# Minibinder variants against the Para-Rep C2 endonuclease domain

Target sequence: MASKRWCFTLNYKTALERETFISLFSRDELNYFVCGDEIAPTTGQKHLQGYVSMKKLIRLGGLKKKFGSIAHWEIAKGDDFQNRDYCTKETLIAEIGAP

Starting minibinder, 85 residues: SEEDERRGRRFHAVPLRMLQRHGPGNLRRAARIIIAQARRELGIGEDEELRVFAVFDEEHDVYAVRFLFRGKSYLYVLSAAEVAQ

The target was the Rep endonuclease domain of Para-Rep C2, from Milk vetch dwarf C2 alphasatellite. The site comprised a target helix spanning A15 to S23, its flanking loops, and a strand spanning I93 to I96. All structures and binding effects here are computed estimates that would need confirming by experiment.

Each variant was compared with the parent sequence, the best design at that point. Below, residues belong to the binder unless marked as the target's.

## 1. S1->E and H12->F

S1 had no stable target contact, while H12, in the first helix, lay against target L92 and shared a backbone hydrogen bond with it. The predicted effect on binding was neutral, and the parent sequence stayed.

F12 touched target L92 and I93 but lost the hydrogen bond, and D57 lost its bond to target T14. Added nonpolar contact may have offset these losses.

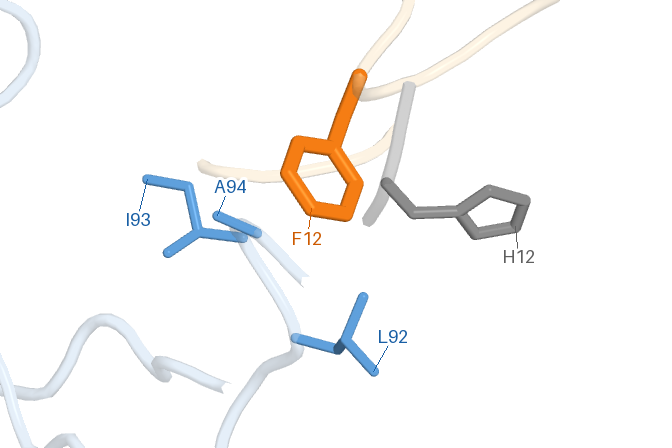
H12->F near target L92, I93 and A94, with the old binder overlaid on the new pose (old side chain gray, new orange, target residues blue). In every panel, a dashed line is a polar contact in that particular model; only those that persist from model to model count as bonds in the text.

## 2. F53->Q and D57->Y

In the first strand, F53 rested on target E19 and I93. D57 touched target A15 and L16 and hydrogen-bonded to target T14 and the L16 backbone. Under this variant, interaction was predicted to be strongly disfavoured, and it was dropped.

No reliable bound arrangement emerged. Aspartate suits the exposed backbone NH groups at the start of a helix, so a bulky tyrosine may have removed an anchor, although F53->Q could also have contributed.

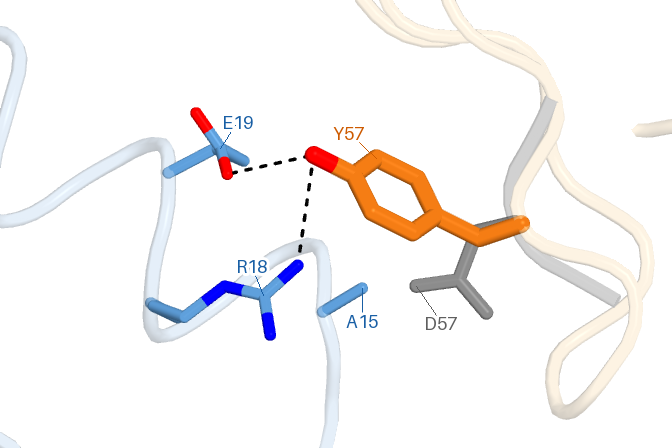
D57->Y near target A15, R18 and E19, with the old binder overlaid on the new pose.

## 3. R9->T and V77->L

R9, in the first helix, hydrogen-bonded to the backbone of target E90, and V77, in the fourth strand, grazed target L16. Versus the parent sequence, the variant was predicted to bind about equally well and was not kept.

T9 lost steady contact, while the longer L77 settled against target L16, possibly an even trade.

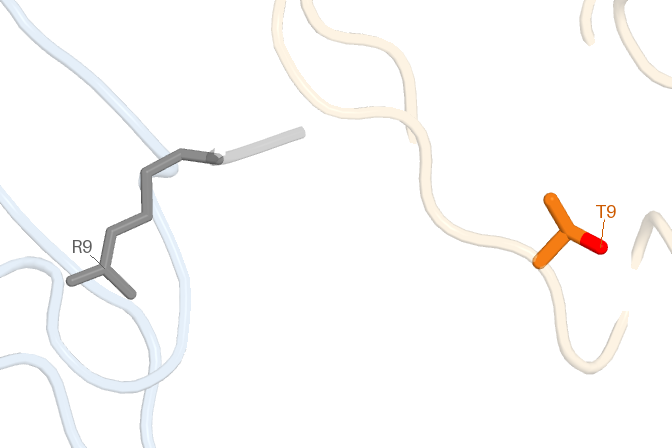
R9->T, with the old binder overlaid on the new pose and no target residue close enough to draw.

## 4. H12->R and G71->N

H12 contacted target L92, and the loop residue G71 shared a backbone hydrogen bond with target R27. Modelling suggested that these replacements did not affect recognition, so the parent sequence remained.

R12 only brushed target L92. N71 added contact with target R27 and kept the backbone bond, which apparently did not require glycine.

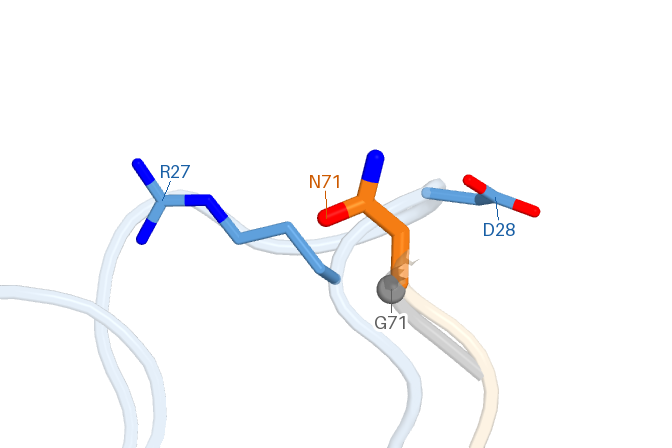
G71->N beside target R27 and D28.

## 5. F53->R, L68->R and S73->T

Across the binder's sheet, F53 touched target E19 and I93, and L68 touched target I96. S73 met target S23 and hydrogen-bonded to target F25 and S26. The computed effect on binding was negative, and the variant was discarded.

The pose shifted. R53 formed a salt bridge with target E19 but approached the positive target R18, R68 remained against target I96, and T73 lost the bond to target S26. Placing a charge against isoleucine may have been costly, but no replacement was isolated.

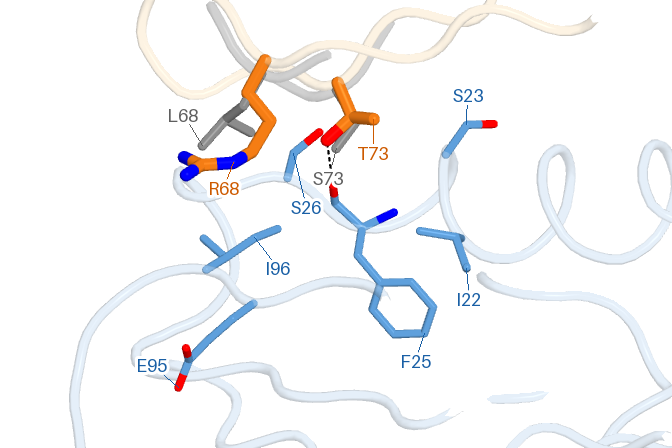
S73->T and L68->R near target S23, F25, S26 and I96.

## 6. S1->D and R9->E

S1 made no lasting contact, and R9 bonded to the backbone of target E90. Interaction was predicted to be unaffected under this variant, which was not adopted.

E9 formed a salt bridge with target R18 but sat near the negative target D37, so attraction and repulsion may have cancelled.

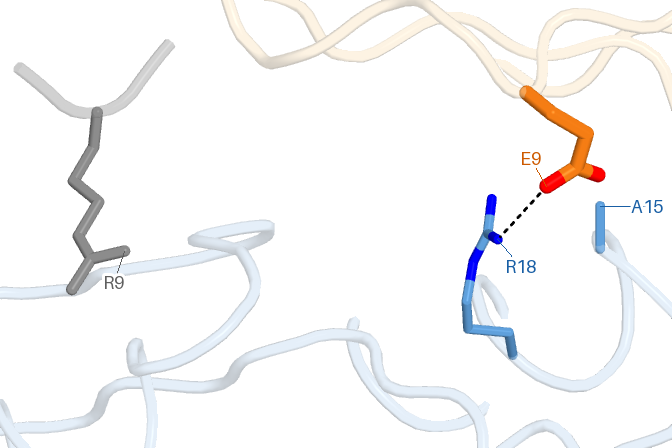
R9->E near target A15 and R18, with the old binder overlaid on the new pose.

## 7. E3->A and H12->R

In the first helix, E3 had no steady partner and H12 engaged target L92. The variant was expected to bind about as well as the parent sequence, which was retained.

R12 preserved both the packing and the backbone bond with target L92, suggesting that neither needed the histidine ring.

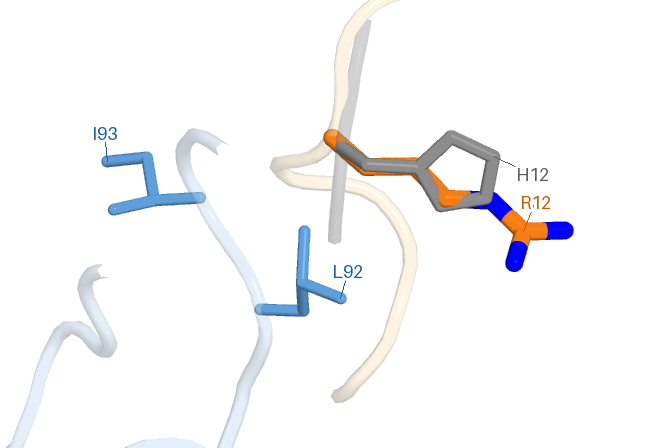
H12->R beside target L92 and I93.

## 8. R7->Y and H12->Y

R7, also in the first helix, made no stable contact, whereas H12 lay against target L92. Our model suggested that the pair slightly hindered recognition, and it was set aside.

Y7 found no partner, and Y12 touched target L92 without the backbone bond. F12 had lost that bond with no net penalty, so the contacts did not clearly explain the decline.

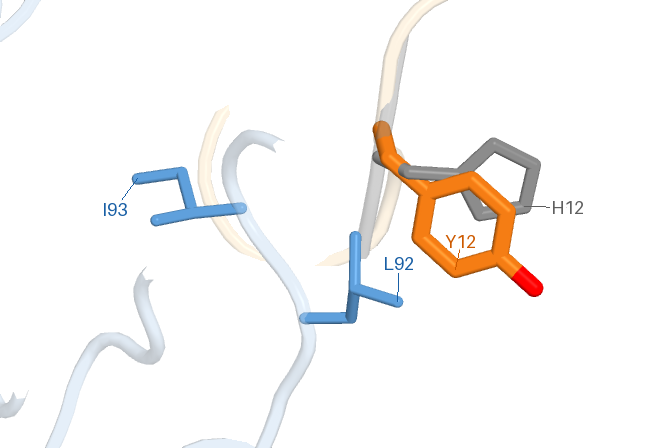
H12->Y beside target L92 and I93.

## 9. H60->L, R66->V and G71->N

The loop residue H60 touched target T14 and L16, and G71 bonded to target R27. R66, in the second strand, formed a salt bridge with target E19, touched target I22 and hydrogen-bonded to the backbone of target I93. The predicted effect on binding was strongly negative, and the variant was rejected.

The binder could not be placed with confidence. Valine cannot reproduce arginine's polar link between the target's helix and strand, making R66->V a plausible cause, though its effect was not separated from the others.

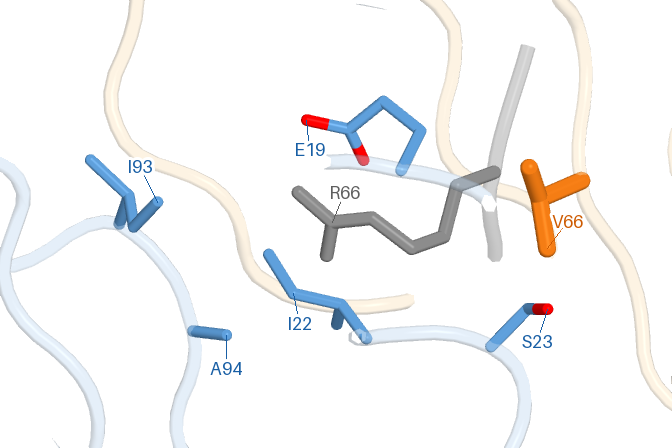
R66->V near target E19, I22, S23 and I93.

## 10. D4->E and H60->E

D4, in the first helix, lacked a steady contact, while H60 leaned on target T14 and L16. Under these replacements, modelled interaction was essentially unaffected, and neither was kept.

E60 retained only the contact with target L16, while E2 gained a salt bridge with target K46. Histidine therefore seemed dispensable at position 60.

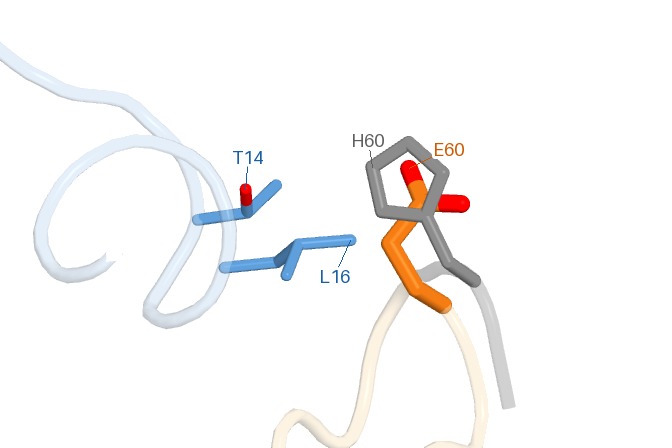
H60->E beside target T14 and L16.

## 11. R9->E and G71->N

R9 and G71 hydrogen-bonded to the backbones of target E90 and R27, respectively. Versus the parent sequence, this variant was predicted to bind worse and was dropped.

E9 formed a salt bridge and a backbone hydrogen bond with target R18, and N71 kept its bond while adding contact with target R27. Both replacements had appeared in neutral variants, and the contacts did not account for the loss.

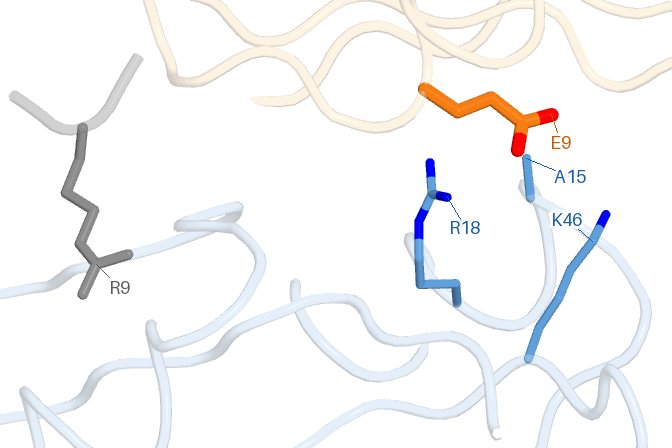
R9->E near target A15, R18 and K46, with the old binder overlaid on the new pose.

## 12. I35->A and R51->K

Neither I35, in the second helix, nor R51, in the first strand, touched the target consistently. Modelling suggested that the pair slightly enhanced recognition, and the variant became the parent sequence.

The new residues made no steady contact either, but the pose shifted, pressing A64 and R66 against target E19 and L75 against target S23. The benefit was probably indirect, through the seating of the sheet.

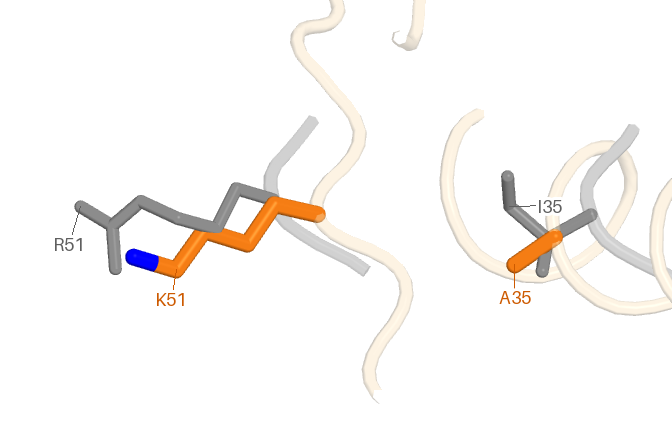
I35->A and R51->K, with no target residue close enough to draw.

## 13. G71->N and S73->T

G71 bonded to target R27, while S73, in the third strand, engaged target S23, F25 and S26. The computed effect on binding was neutral, leaving the parent sequence unchanged.

Both new residues preserved these contacts, and N71 also leaned on target R27, though L68 slipped from target I96. Threonine retains a hydroxyl, which probably let it stand in for serine.

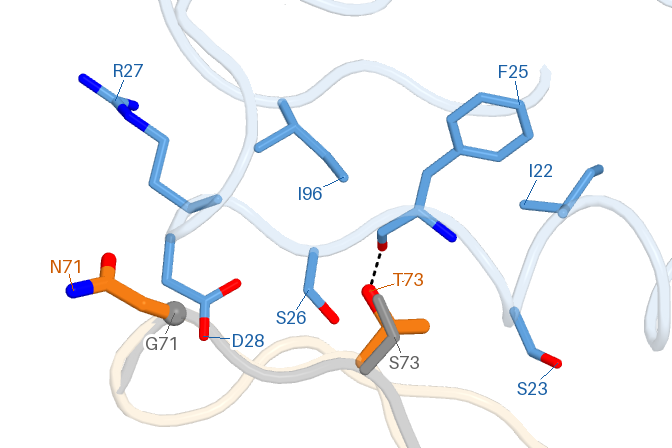
S73->T and G71->N near target S23, F25, S26 and R27.

## 14. H60->T, L68->R and S73->T

H60 touched target T14 and L16, L68 met target I96, and S73 engaged target S23, F25 and S26. Interaction was predicted to be heavily disfavoured under this variant, which was discarded.

T60 scarcely reached target L16, D57 lost its bond to target T14, and T73 lost its bond to target S26. R68 stayed against target I96 and bonded to the backbone of target E95. A looser hold on the helix start and a charge beside a nonpolar residue may both have mattered.

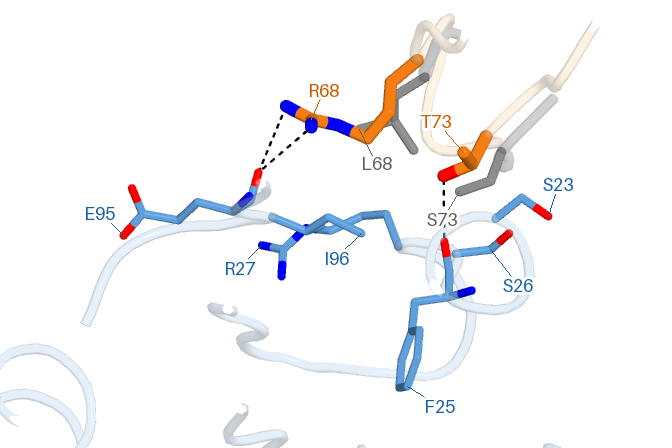
S73->T and L68->R near target S23, F25, E95 and I96.

## 15. D57->M and A64->Y

D57 hydrogen-bonded to target T14 and the backbone of target A15 and L16. A64, in the second strand, sat against target E19. The variant was predicted to bind far worse than the parent sequence and was rejected.

No dependable pose was found. Methionine cannot replace aspartate's hydrogen bonds, and tyrosine may have been too large at position 64. As in variant 2, the loss of D57 was implicated but not isolated.

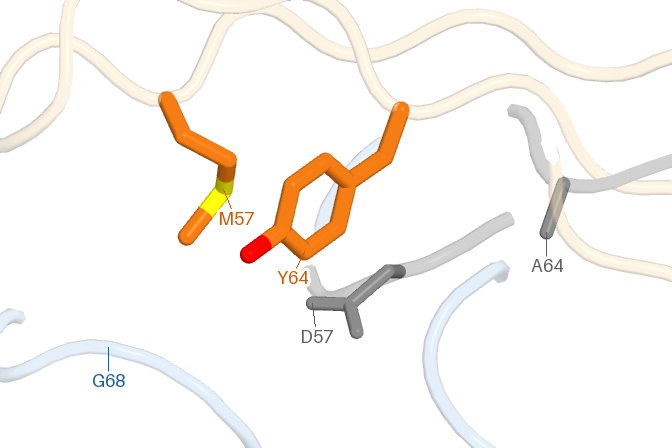
D57->M and A64->Y with target G68, the old binder overlaid on the new pose.

## 16. F53->R and E58->P

F53 lay against target E19 and I93, while the loop residue E58 had no stable contact. Our model suggested that these replacements enhanced recognition, and both were carried forward.

R53 kept the contact with target I93 and formed a salt bridge with target E19, despite the nearby target R18. P58 made no steady contact but may have stiffened the loop after D57. Either could have helped, and R53 had made the same contacts in the unfavourable variant 5.

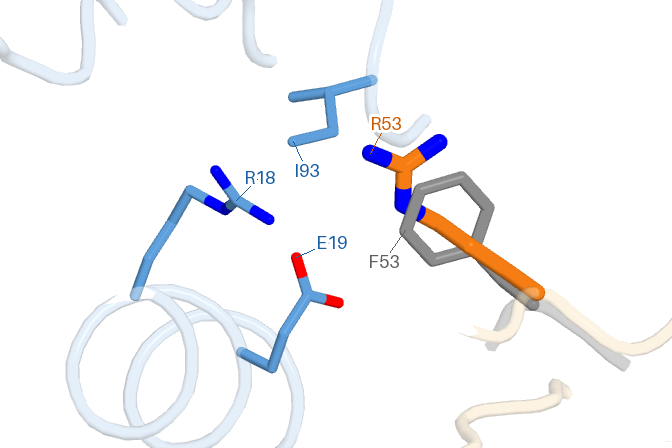
F53->R near target R18, E19 and I93.

## 17. E5->R and S73->T

E5, in the first helix, had no steady partner, and S73 contacted target S23, F25 and S26. The predicted effect on binding was neutral, so the parent sequence stood.

R5 gained no lasting contact and T73 reproduced serine's interactions, again suggesting that either hydroxyl side chain fitted.

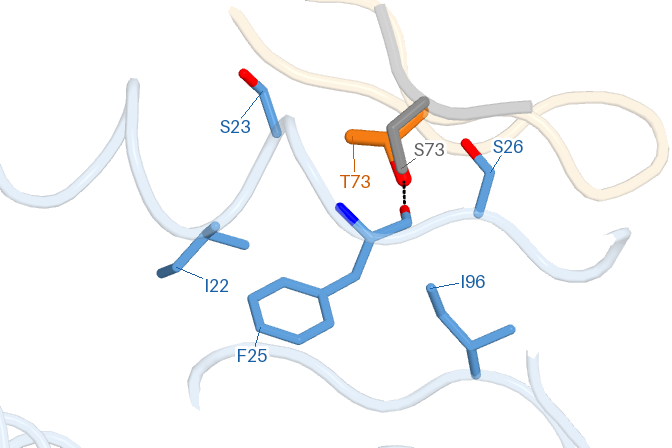
S73->T near target S23, F25 and S26.

## 18. P15->A, S73->T and Y76->P

P15, in the first helix, and Y76, in a loop, made no stable contact. S73 touched target S23 and bonded to target F25 and S26. Under this variant, interaction was predicted to be favoured, and all three replacements were kept.

A15 and P76 made no steady contact, T73 retained only target S23, and R53 lost its salt bridge. K51 gained a bond to the backbone of target E95, L75 traded target T20 for S23, and V77 met target L16. Alanine may have regularised the helix and proline restrained the loop, but their contributions were not separated.

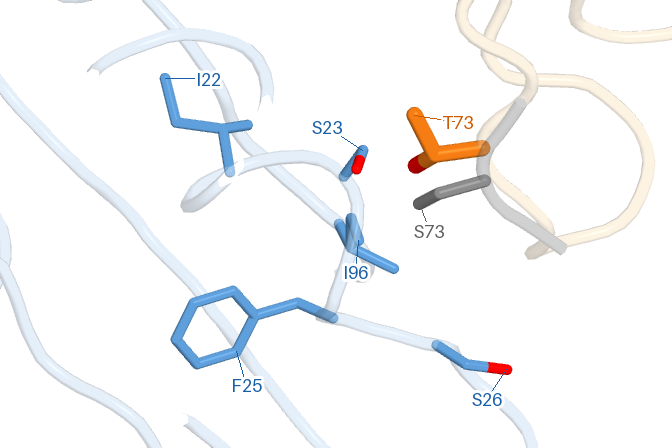
S73->T near target I22, S23, F25 and S26.

## Final design

Variant 18 was the best overall: SEEDERRGRRFHAVALRMLQRHGPGNLRRAARIIAAQARRELGIGEDEELKVRAVFDPEHDVYAVRFLFRGKTYLPVLSAAEVAQ

It carried P15->A, I35->A, R51->K, F53->R, E58->P, S73->T and Y76->P. Its interface was modelled with confidence, and it was predicted to bind far better than the starting design.

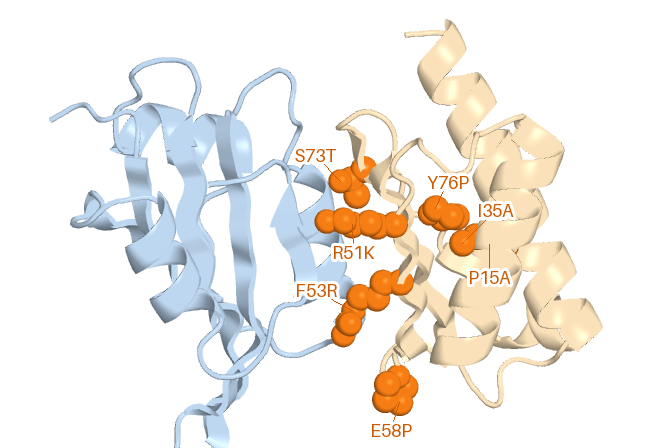
The final complex, with the target pale blue, the binder pale orange and side chains that differ from the start as orange spheres.

## What the target wants from a binder

The predictions favoured a sheet laid across the target helix, apparently anchored by aspartate at 57, bonding to target T14 and the L16 backbone, and arginine at 66, linking target E19 to the I93 backbone. Nonpolar side chains surrounded them, with V55, A64 and L75 against target E19, L68 against target I96, and V77 against target L16.

Position 53 accommodated phenylalanine or arginine against target I93, 60 histidine or glutamate, 71 glycine or asparagine, and 73 serine or threonine. Replacements among the first twelve residues brought no predicted gain. Every improvement included replacements without steady target contact, suggesting that the shape and seating of the binder mattered too.

The predictions argued against variants that removed D57 or R66, enlarged A64 to tyrosine, or put arginine at 68, although each of these changes was only tested alongside others.